A glutamate in a surface loop marks this site on the DUF861 domain-containing protein from the Terrabacteria group: the starting antibody Fv hydrogen-bonds to it from both chains. Around it lie other acidic loops and several strands. The structures here are computed, and every shift in binding is a prediction, not a measurement.

Target sequence: MEAVFSNVDRLFGQLEPDPDRPEDIDVGDPEMFVGSLTEGAIESGVWTCSVGGWPETDYAVNEVMVMVAGRLRITNEDGSVHELSAGDMFFLPKGWAGRWDVLEDMKKIYFIVE

Starting Fv: VH: QVQLQESGAELVRPGASVKLSCKASGYFFLIHFLNWVKQRPGQGLEWIGNIQPHKDRTNYNQKFKDKATLTVDKSSNTAYIQLSSPTSEDSAVYYCTRLGGPFDYWGQGTTLTVSA VL: DIQLTQSPALMSASPGEKVTMTCSASSSVYSVYWYQQKPRSSPKPWIYLTSNLESGVPARFSGSGSGTSYSLTISSMEAEDAATYYCQQRTYYPLTFGGGTKLELK

The predicted pose of the binder on its target:
């Protein structure tokens, strides 16, 4: 196993369509792309999403994210709302339920841990 | 190390349903689509379909919709393809694959022979 | 369904020759992926996202293209490059492969 090096510009230049698009999108018709850096003990990379929204009912992983561009609204089950933009970090735990609403085309860096 | 370990070669009679397996290790099984690909002797590659284990989400090539059923066992990180009513046209090598840009992985393939 | 047409179906090259093979899509795709397959072996990932070499792939290989027209090039043929090469698209379901180009050592 060797160290892996890259940068966000390179990863955002090597995107492919995200096959894991939510089936229950109820706002817009967002396009989603992923650029992977690592997998193993941690999976990491970059992701982009155009304007749209969908519910989440059982988040599959523990995911830490950093907003690079755009605007995102996260609504928790209890109705509390958090808007995120470049520089903001957030964490969604496995089992989380709520909503994603992408308000402006967004980019994020992600880190997934079991 | 990512590994996709497929079940051993199978010899079956026409019409006898068969189930091939693919055990995954070394990556987060629940969140990645696992694909199945068919290759008949001396022929090219055909995509059968895929499954995402977390929600059992499936996509099928319409050509195989009535032939193949994809399932997973989340507790053992194992994917399955079941072939209904096999004929000689189903004799092929079946690969399980994980496709993801720089992280593409292929199993070793399972040879299925459907006897006359 | 996106049809990928690979040309030529069969070709041969002497050591040191430049090799170019093509993959033509029936309508525009985001990118293609290339596989090398030798007899009695599973397909081996070779080039991803049109032009990025998989780990361990010799630098003499390259990929290029966009839209409906893609190619794989070997700058200088070596004996170990004799194989069948497949292209694949992942833009639209069903995922599809080209029919393959068999490259033989002359």
């Amino acid at each position: 196993m060797e160290a892996v090096f890259s940068n966000v510009d390179r990863l955002f230049g090597q995107l492919e369509p995200d096959p894991d698009r939510p089936e229950d999108i109820d706002v817009g018709d967002p396009e989603m792309f992923v650029g992977s850096l690592t997998e193993g003990a941690i999976e990491s990379g970059v992701w982009t999403c155009s304007v749209g929204g969908w519910p989440e009912t059982d988040y599959a992983v523990n995911e830490v994210m950093v907003m690079v561009a755009g605007r995102l609204r996260i609504t928790n089950e209890d109705g509390s709302v958090h808007e995120l933009s470049a520089g903001d970090m957030f964490f969604l735990p496995k089992g989380w339920a709520g909503r994603w609403d992408v308000l402006e085309d967004m980019k994020k860096i992600y880190f997934i841990v079991e | 190390q990512v590994q996709l370990q497929e079940s051993g070669a199978e010899l079956v009679r026409p019409g006898a349903s068969v189930k091939l397996s693919c055990k995954a290790s070394g990556y987060f099984f629940l969140i990645h689509f696992l694909n199945w690909v068919k290759q008949r002797p001396g022929q090219g590659l055909e995509w059968i379909g895929n499954i995402q284990p977390h929600k059992d989400r499936t996509n099928y090539n319409q050509k195989f919709k009535d032939k193949a059923t994809l399932t997973v066992d989340k507790s053992s990180n194992t994917a399955y393809i079941q072939l209904s009513s096999p004929t000689s046209e189903d004799s092929a090598v079946y690969y399980c694959t994980r496709l993801g840009g720089p992280f593409d992985y292929w199993g070793q393939g399972t040879t299925l022979t459907v006897s006359a | 369904d996106i049809q990928l047409t690979q040309s030529p179906a069969l070709m041969s090259a002497s050591p040191g020759e430049k090799v170019t093979m093509t993959c033509s899509a029936s309508s525009s795709v985001y990118s293609v992926y290339w596989y090398q397959q030798k007899p009695r072996s599973s397909p081996k990932p070779w080039i991803y996202l049109t032009s990025n070499l998989e780990s361990g792939v010799p630098a003499r290989f390259s990929g290029s293209g966009s839209g409906t027209s893609y190619s794989l090039t070997i700058s200088s043929m070596e004996a170990e490059d004799a194989a069948t090469y497949y292209c694949q698209q992942r833009t639209y379901y069903p995922l599809t492969f080209g029919g393959g180009t068999k490259l033989e050592l002359k």

Numbering is sequential along each chain. That glutamate is target E16, held by the heavy-chain G101 backbone and light-chain Y33. Heavy-chain R57 and R98 form salt bridges with other target carboxylates. Each mutant is made from, and compared with, the best design so far, called the incumbent.

Heavy-chain G100L, in CDR-H3, raises predicted affinity and becomes the incumbent. Glycine only grazes target E16, while leucine also brushes target V34 and S36. Heavy-chain F28 loses a backbone hydrogen bond to target E43. The new contacts are faint, but a longer side chain may help by occupying space beside the strand.

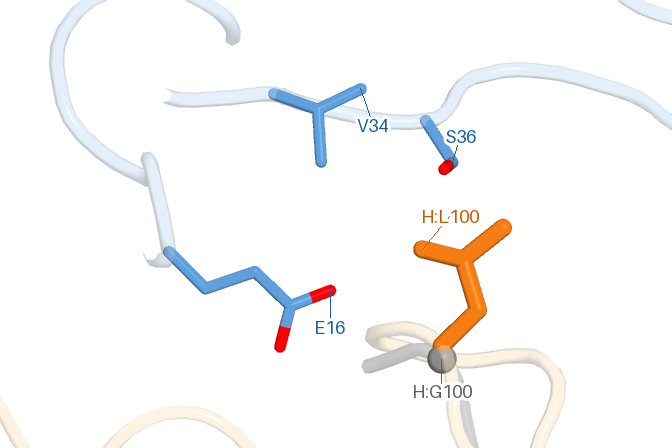
Heavy-chain G100L near target E16, V34 and S36, with the old side chain gray, the new one orange and target residues blue. The close-ups each come from a single predicted structure, whose polar contacts are dashed; the description keeps to bonds found in a majority of the models.

Heavy-chain H54Y, in CDR-H2, leaves predicted affinity about level. Both rings pack against target D58 and A60 and hydrogen-bond to the D58 backbone. Tyrosine adds a bond to the D58 side chain, and heavy-chain L100 settles against target E16. The added bond may merely replace one with water. Histidine stays.

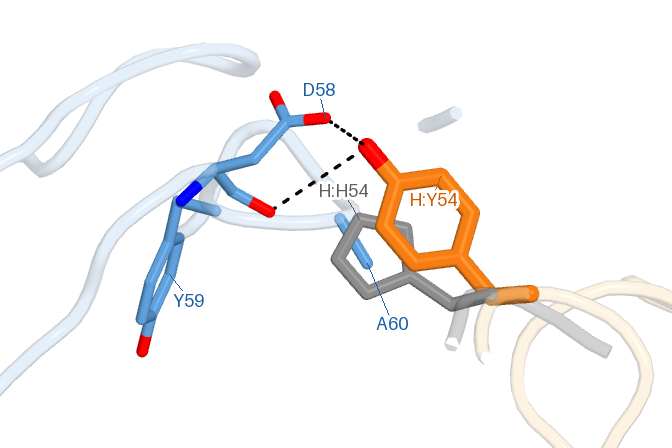
Heavy-chain H54Y with target D58, Y59 and A60.

Light-chain R90L, in CDR-L3, comes out behind in the prediction and is dropped. Arginine lightly touches target E16 and P17; leucine makes no lasting contact. Positive charge near an acidic loop probably contributes even without a salt bridge.

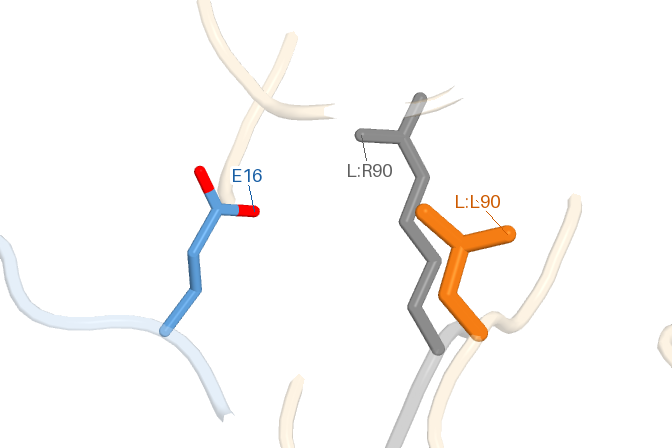
Light-chain R90L with target E16.

Light-chain E54Q, in CDR-L2, is expected to help and joins heavy-chain L100 in the incumbent. Neither side chain has a stable contact with the target, so contacts do not explain the gain. Removing a negative charge could ease longer-range repulsion from this acidic surface.

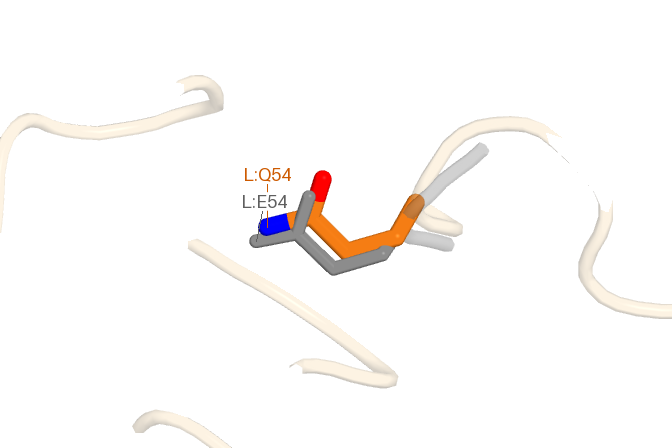
Light-chain E54Q, with no target residue close enough to draw.

With heavy-chain F28L, in CDR-H1, the prediction hardly moves. Phenylalanine lies against target E43, I112, V113 and E114, and leucine retains only the glutamates. The ring's extra reach over the hydrophobic strand residues apparently adds little. The incumbent stands.

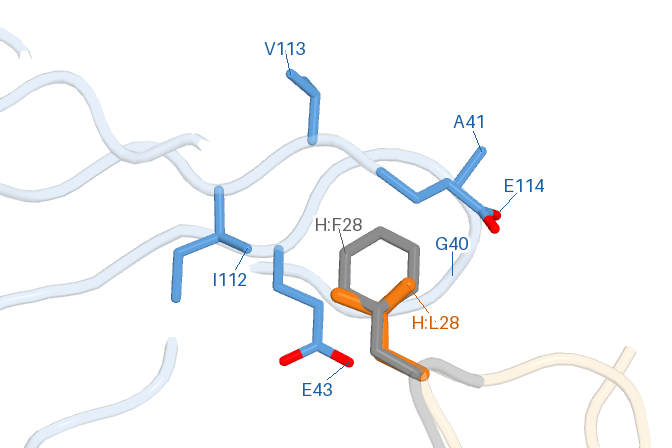
Heavy-chain F28L with target G40, A41, E43, I112, V113 and E114.

Heavy-chain F33L, also in CDR-H1, is predicted to be neutral and is not kept. The ring rests on target P19 and D20. Leucine covers only P19, while heavy-chain Q52 gains packing against D20, which may compensate.

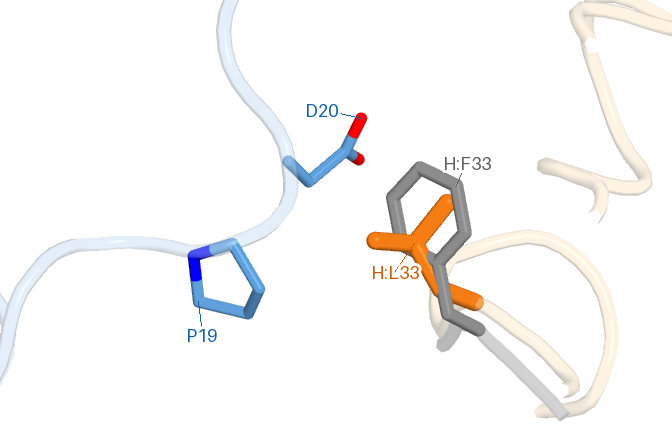
Heavy-chain F33L with target P19 and D20.

Predicted affinity falls with heavy-chain F103N, in CDR-H3. Phenylalanine spans target S36, L37, T38 and E39, and asparagine keeps hold of none of them. Heavy-chain Y105 also stops packing against E39. A short polar amide seems a poor substitute for a broad nonpolar face on this stretch, so phenylalanine remains.

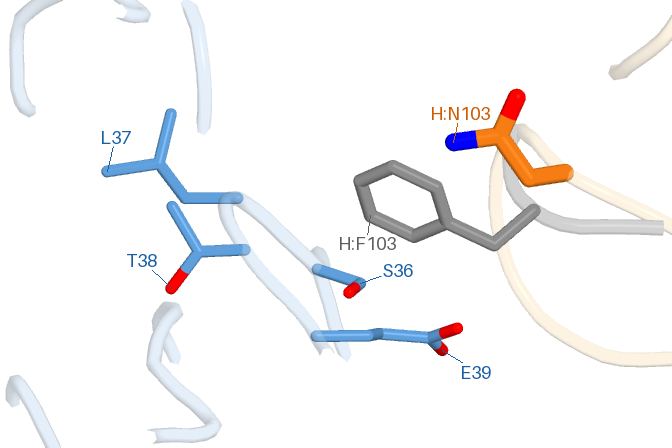
Heavy-chain F103N with target S36, L37, T38 and E39.

Heavy-chain L100R, in CDR-H3, comes out ahead in the prediction and is carried forward with light-chain Q54. Leucine just skims target E16, S36 and E39. Arginine packs against target V34 and hydrogen-bonds to target S36 and Y110. Its length and hydrogen-bond donors appear well matched to these hydroxyl-bearing strand residues. Its charge may suit the acidic surroundings too, although it forms no salt bridge.

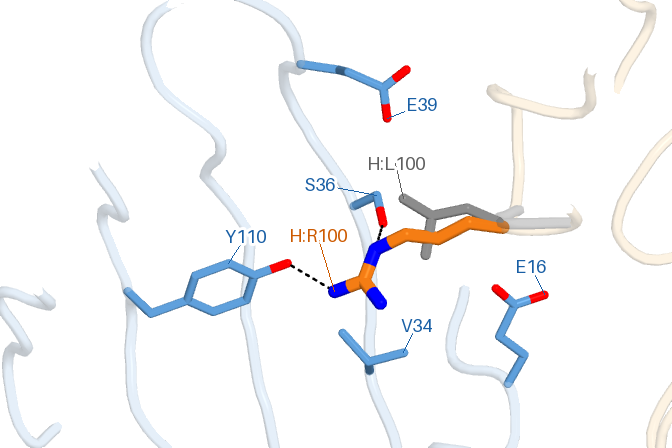
Heavy-chain L100R with target E16, V34, S36, E39 and Y110.

Light-chain L95Y, in CDR-L3, makes no clear difference to predicted affinity. Leucine has no consistent target contact, and tyrosine only just reaches target P19, probably too glancing a touch to matter. The incumbent is unchanged.

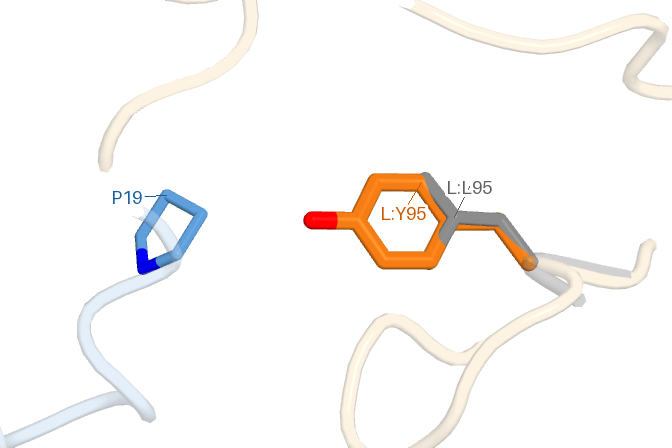
Light-chain L95Y with target P19.

Heavy-chain R100G, which restores the starting CDR-H3 residue, is expected to hurt badly. The packing on target V34 and the hydrogen bonds to target S36 and Y110 vanish, leaving a faint touch on target E16. The result supports a major role for the arginine side chain, which stays.

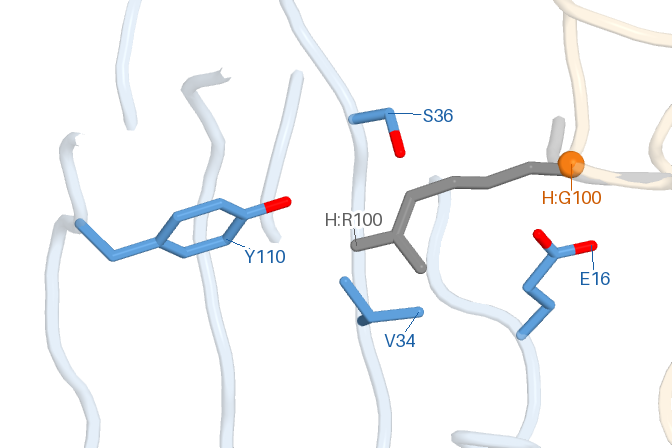
Heavy-chain R100G with target E16, V34, S36 and Y110.

Heavy-chain P102M, in CDR-H3, falls far behind in the prediction and is discarded. Proline merely brushes target S36, and methionine has no persistent contact, but the effects spread. Heavy-chain R100 loses its hydrogen bonds to target S36 and Y110, and heavy-chain H32 no longer packs on target E43. New contacts from heavy-chain Q52 to target D20, and from heavy-chain R57 and L99 to target P19, do not make up for this. Proline's rigid ring probably shapes the loop so that the arginine can reach its partners.

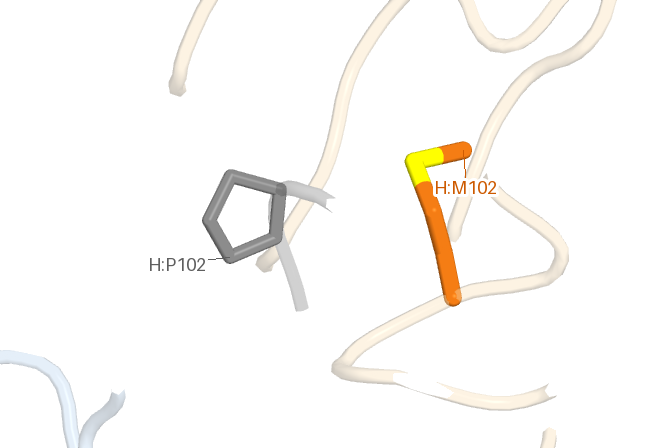
Heavy-chain P102M, with the old binder laid onto the new pose and no target residue close enough to draw.

Predicted affinity holds steady with heavy-chain I31P, in CDR-H1. Proline packs against target V61 as isoleucine does, suggesting that a modest nonpolar surface is enough here. Isoleucine is retained.

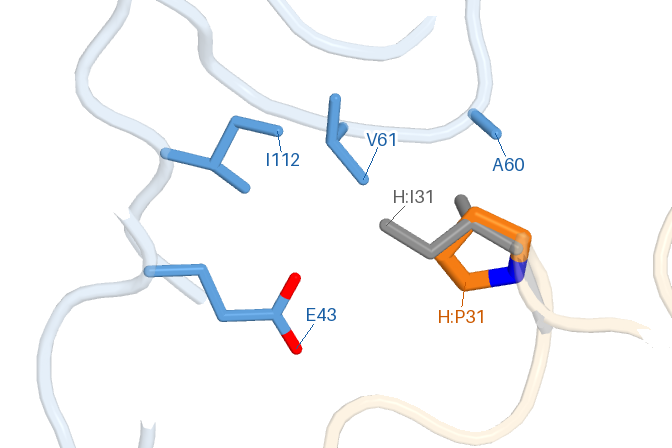
Heavy-chain I31P with target E43, A60, V61 and I112.

Heavy-chain F33G, in CDR-H1, comes out roughly even in the prediction, and the incumbent stands. Packing on target P19 and D20 gives way to a hydrogen bond from the glycine backbone to D20. Heavy-chain H32 also bonds to D20, heavy-chain Q52 switches from D20 to the P19 backbone, and heavy-chain K55 gains a salt bridge with target D24. Meanwhile heavy-chain R57 loses its salt bridge with D20 and its bond to the target R21 backbone. As with leucine, the neighbours seem able to compensate for the missing ring.

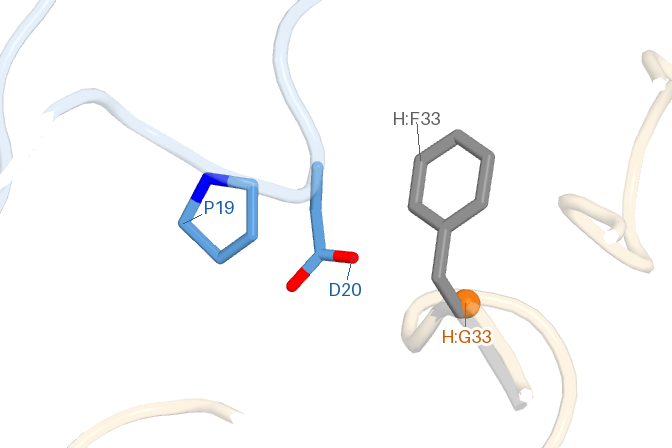
Heavy-chain F33G with target P19 and D20.

With heavy-chain R100T, in CDR-H3, predicted affinity falls steeply, so arginine is kept. Threonine grazes target E16 and S36 but reproduces neither the packing on target V34 nor the bonds to S36 and Y110. Polarity alone appears insufficient; this position seems to need reach as well.

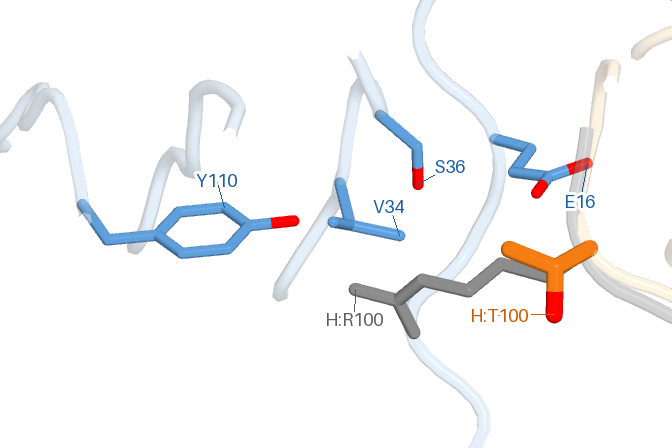
Heavy-chain R100T with target E16, V34, S36 and Y110.

Heavy-chain R57K, in CDR-H2, is expected neither to help nor to hurt, and is not adopted. Lysine preserves the salt bridge with target D20, the hydrogen bond to the target R21 backbone and the packing on target E23, losing only the salt bridge with E23. Either long, positive side chain seems to serve.

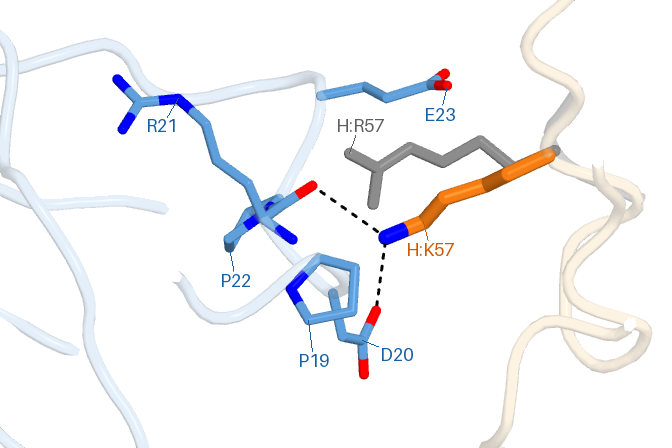
Heavy-chain R57K with target P19, D20, R21, P22 and E23.

The best design overall carries heavy-chain G100R, reached by way of leucine, and light-chain E54Q. It comes out far ahead of the start in the prediction, with a confidently modelled interface.

Final Fv: VH: QVQLQESGAELVRPGASVKLSCKASGYFFLIHFLNWVKQRPGQGLEWIGNIQPHKDRTNYNQKFKDKATLTVDKSSNTAYIQLSSPTSEDSAVYYCTRLRGPFDYWGQGTTLTVSA VL: DIQLTQSPALMSASPGEKVTMTCSASSSVYSVYWYQQKPRSSPKPWIYLTSNLQSGVPARFSGSGSGTSYSLTISSMEAEDAATYYCQQRTYYPLTFGGGTKLELK

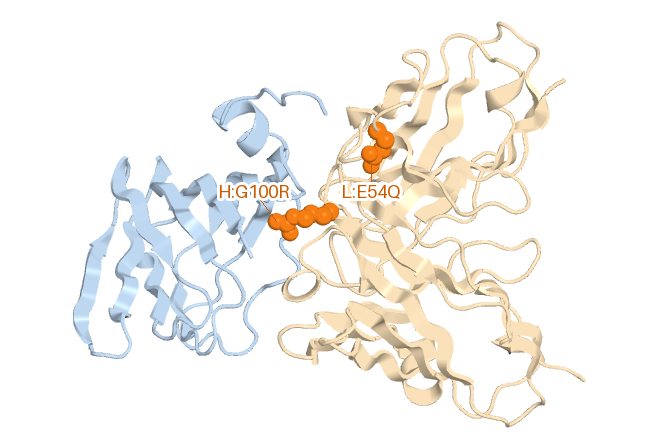
The final complex, with the target pale blue, the binder pale orange and the side chains that differ from the start as orange spheres.

Against this target, the predictions favor an interface centred on CDR-H3: arginine at heavy-chain 100 to reach target V34, S36 and Y110, proline at heavy-chain 102, probably to hold the loop in shape, and a broad nonpolar ring at heavy-chain 103 along target S36 to E39. On the light chain they favor arginine at 90 and neutral glutamine at 54, consistent with an acidic surface. The modelled interface also rests on polar contacts never tested by substitution: heavy-chain R98 with target E39 and E43, and heavy-chain G101 and light-chain Y33 with target E16.

Heavy-chain 28, 31, 33, 54 and 57 and light-chain 95 tolerate the substitutions tried, and added contacts there bring no clear predicted gain. The changes to avoid, on these predictions, are a short side chain at heavy-chain 100, methionine in place of the proline at heavy-chain 102, a small polar residue at heavy-chain 103, and making the binder more negative at light-chain 54 or 90.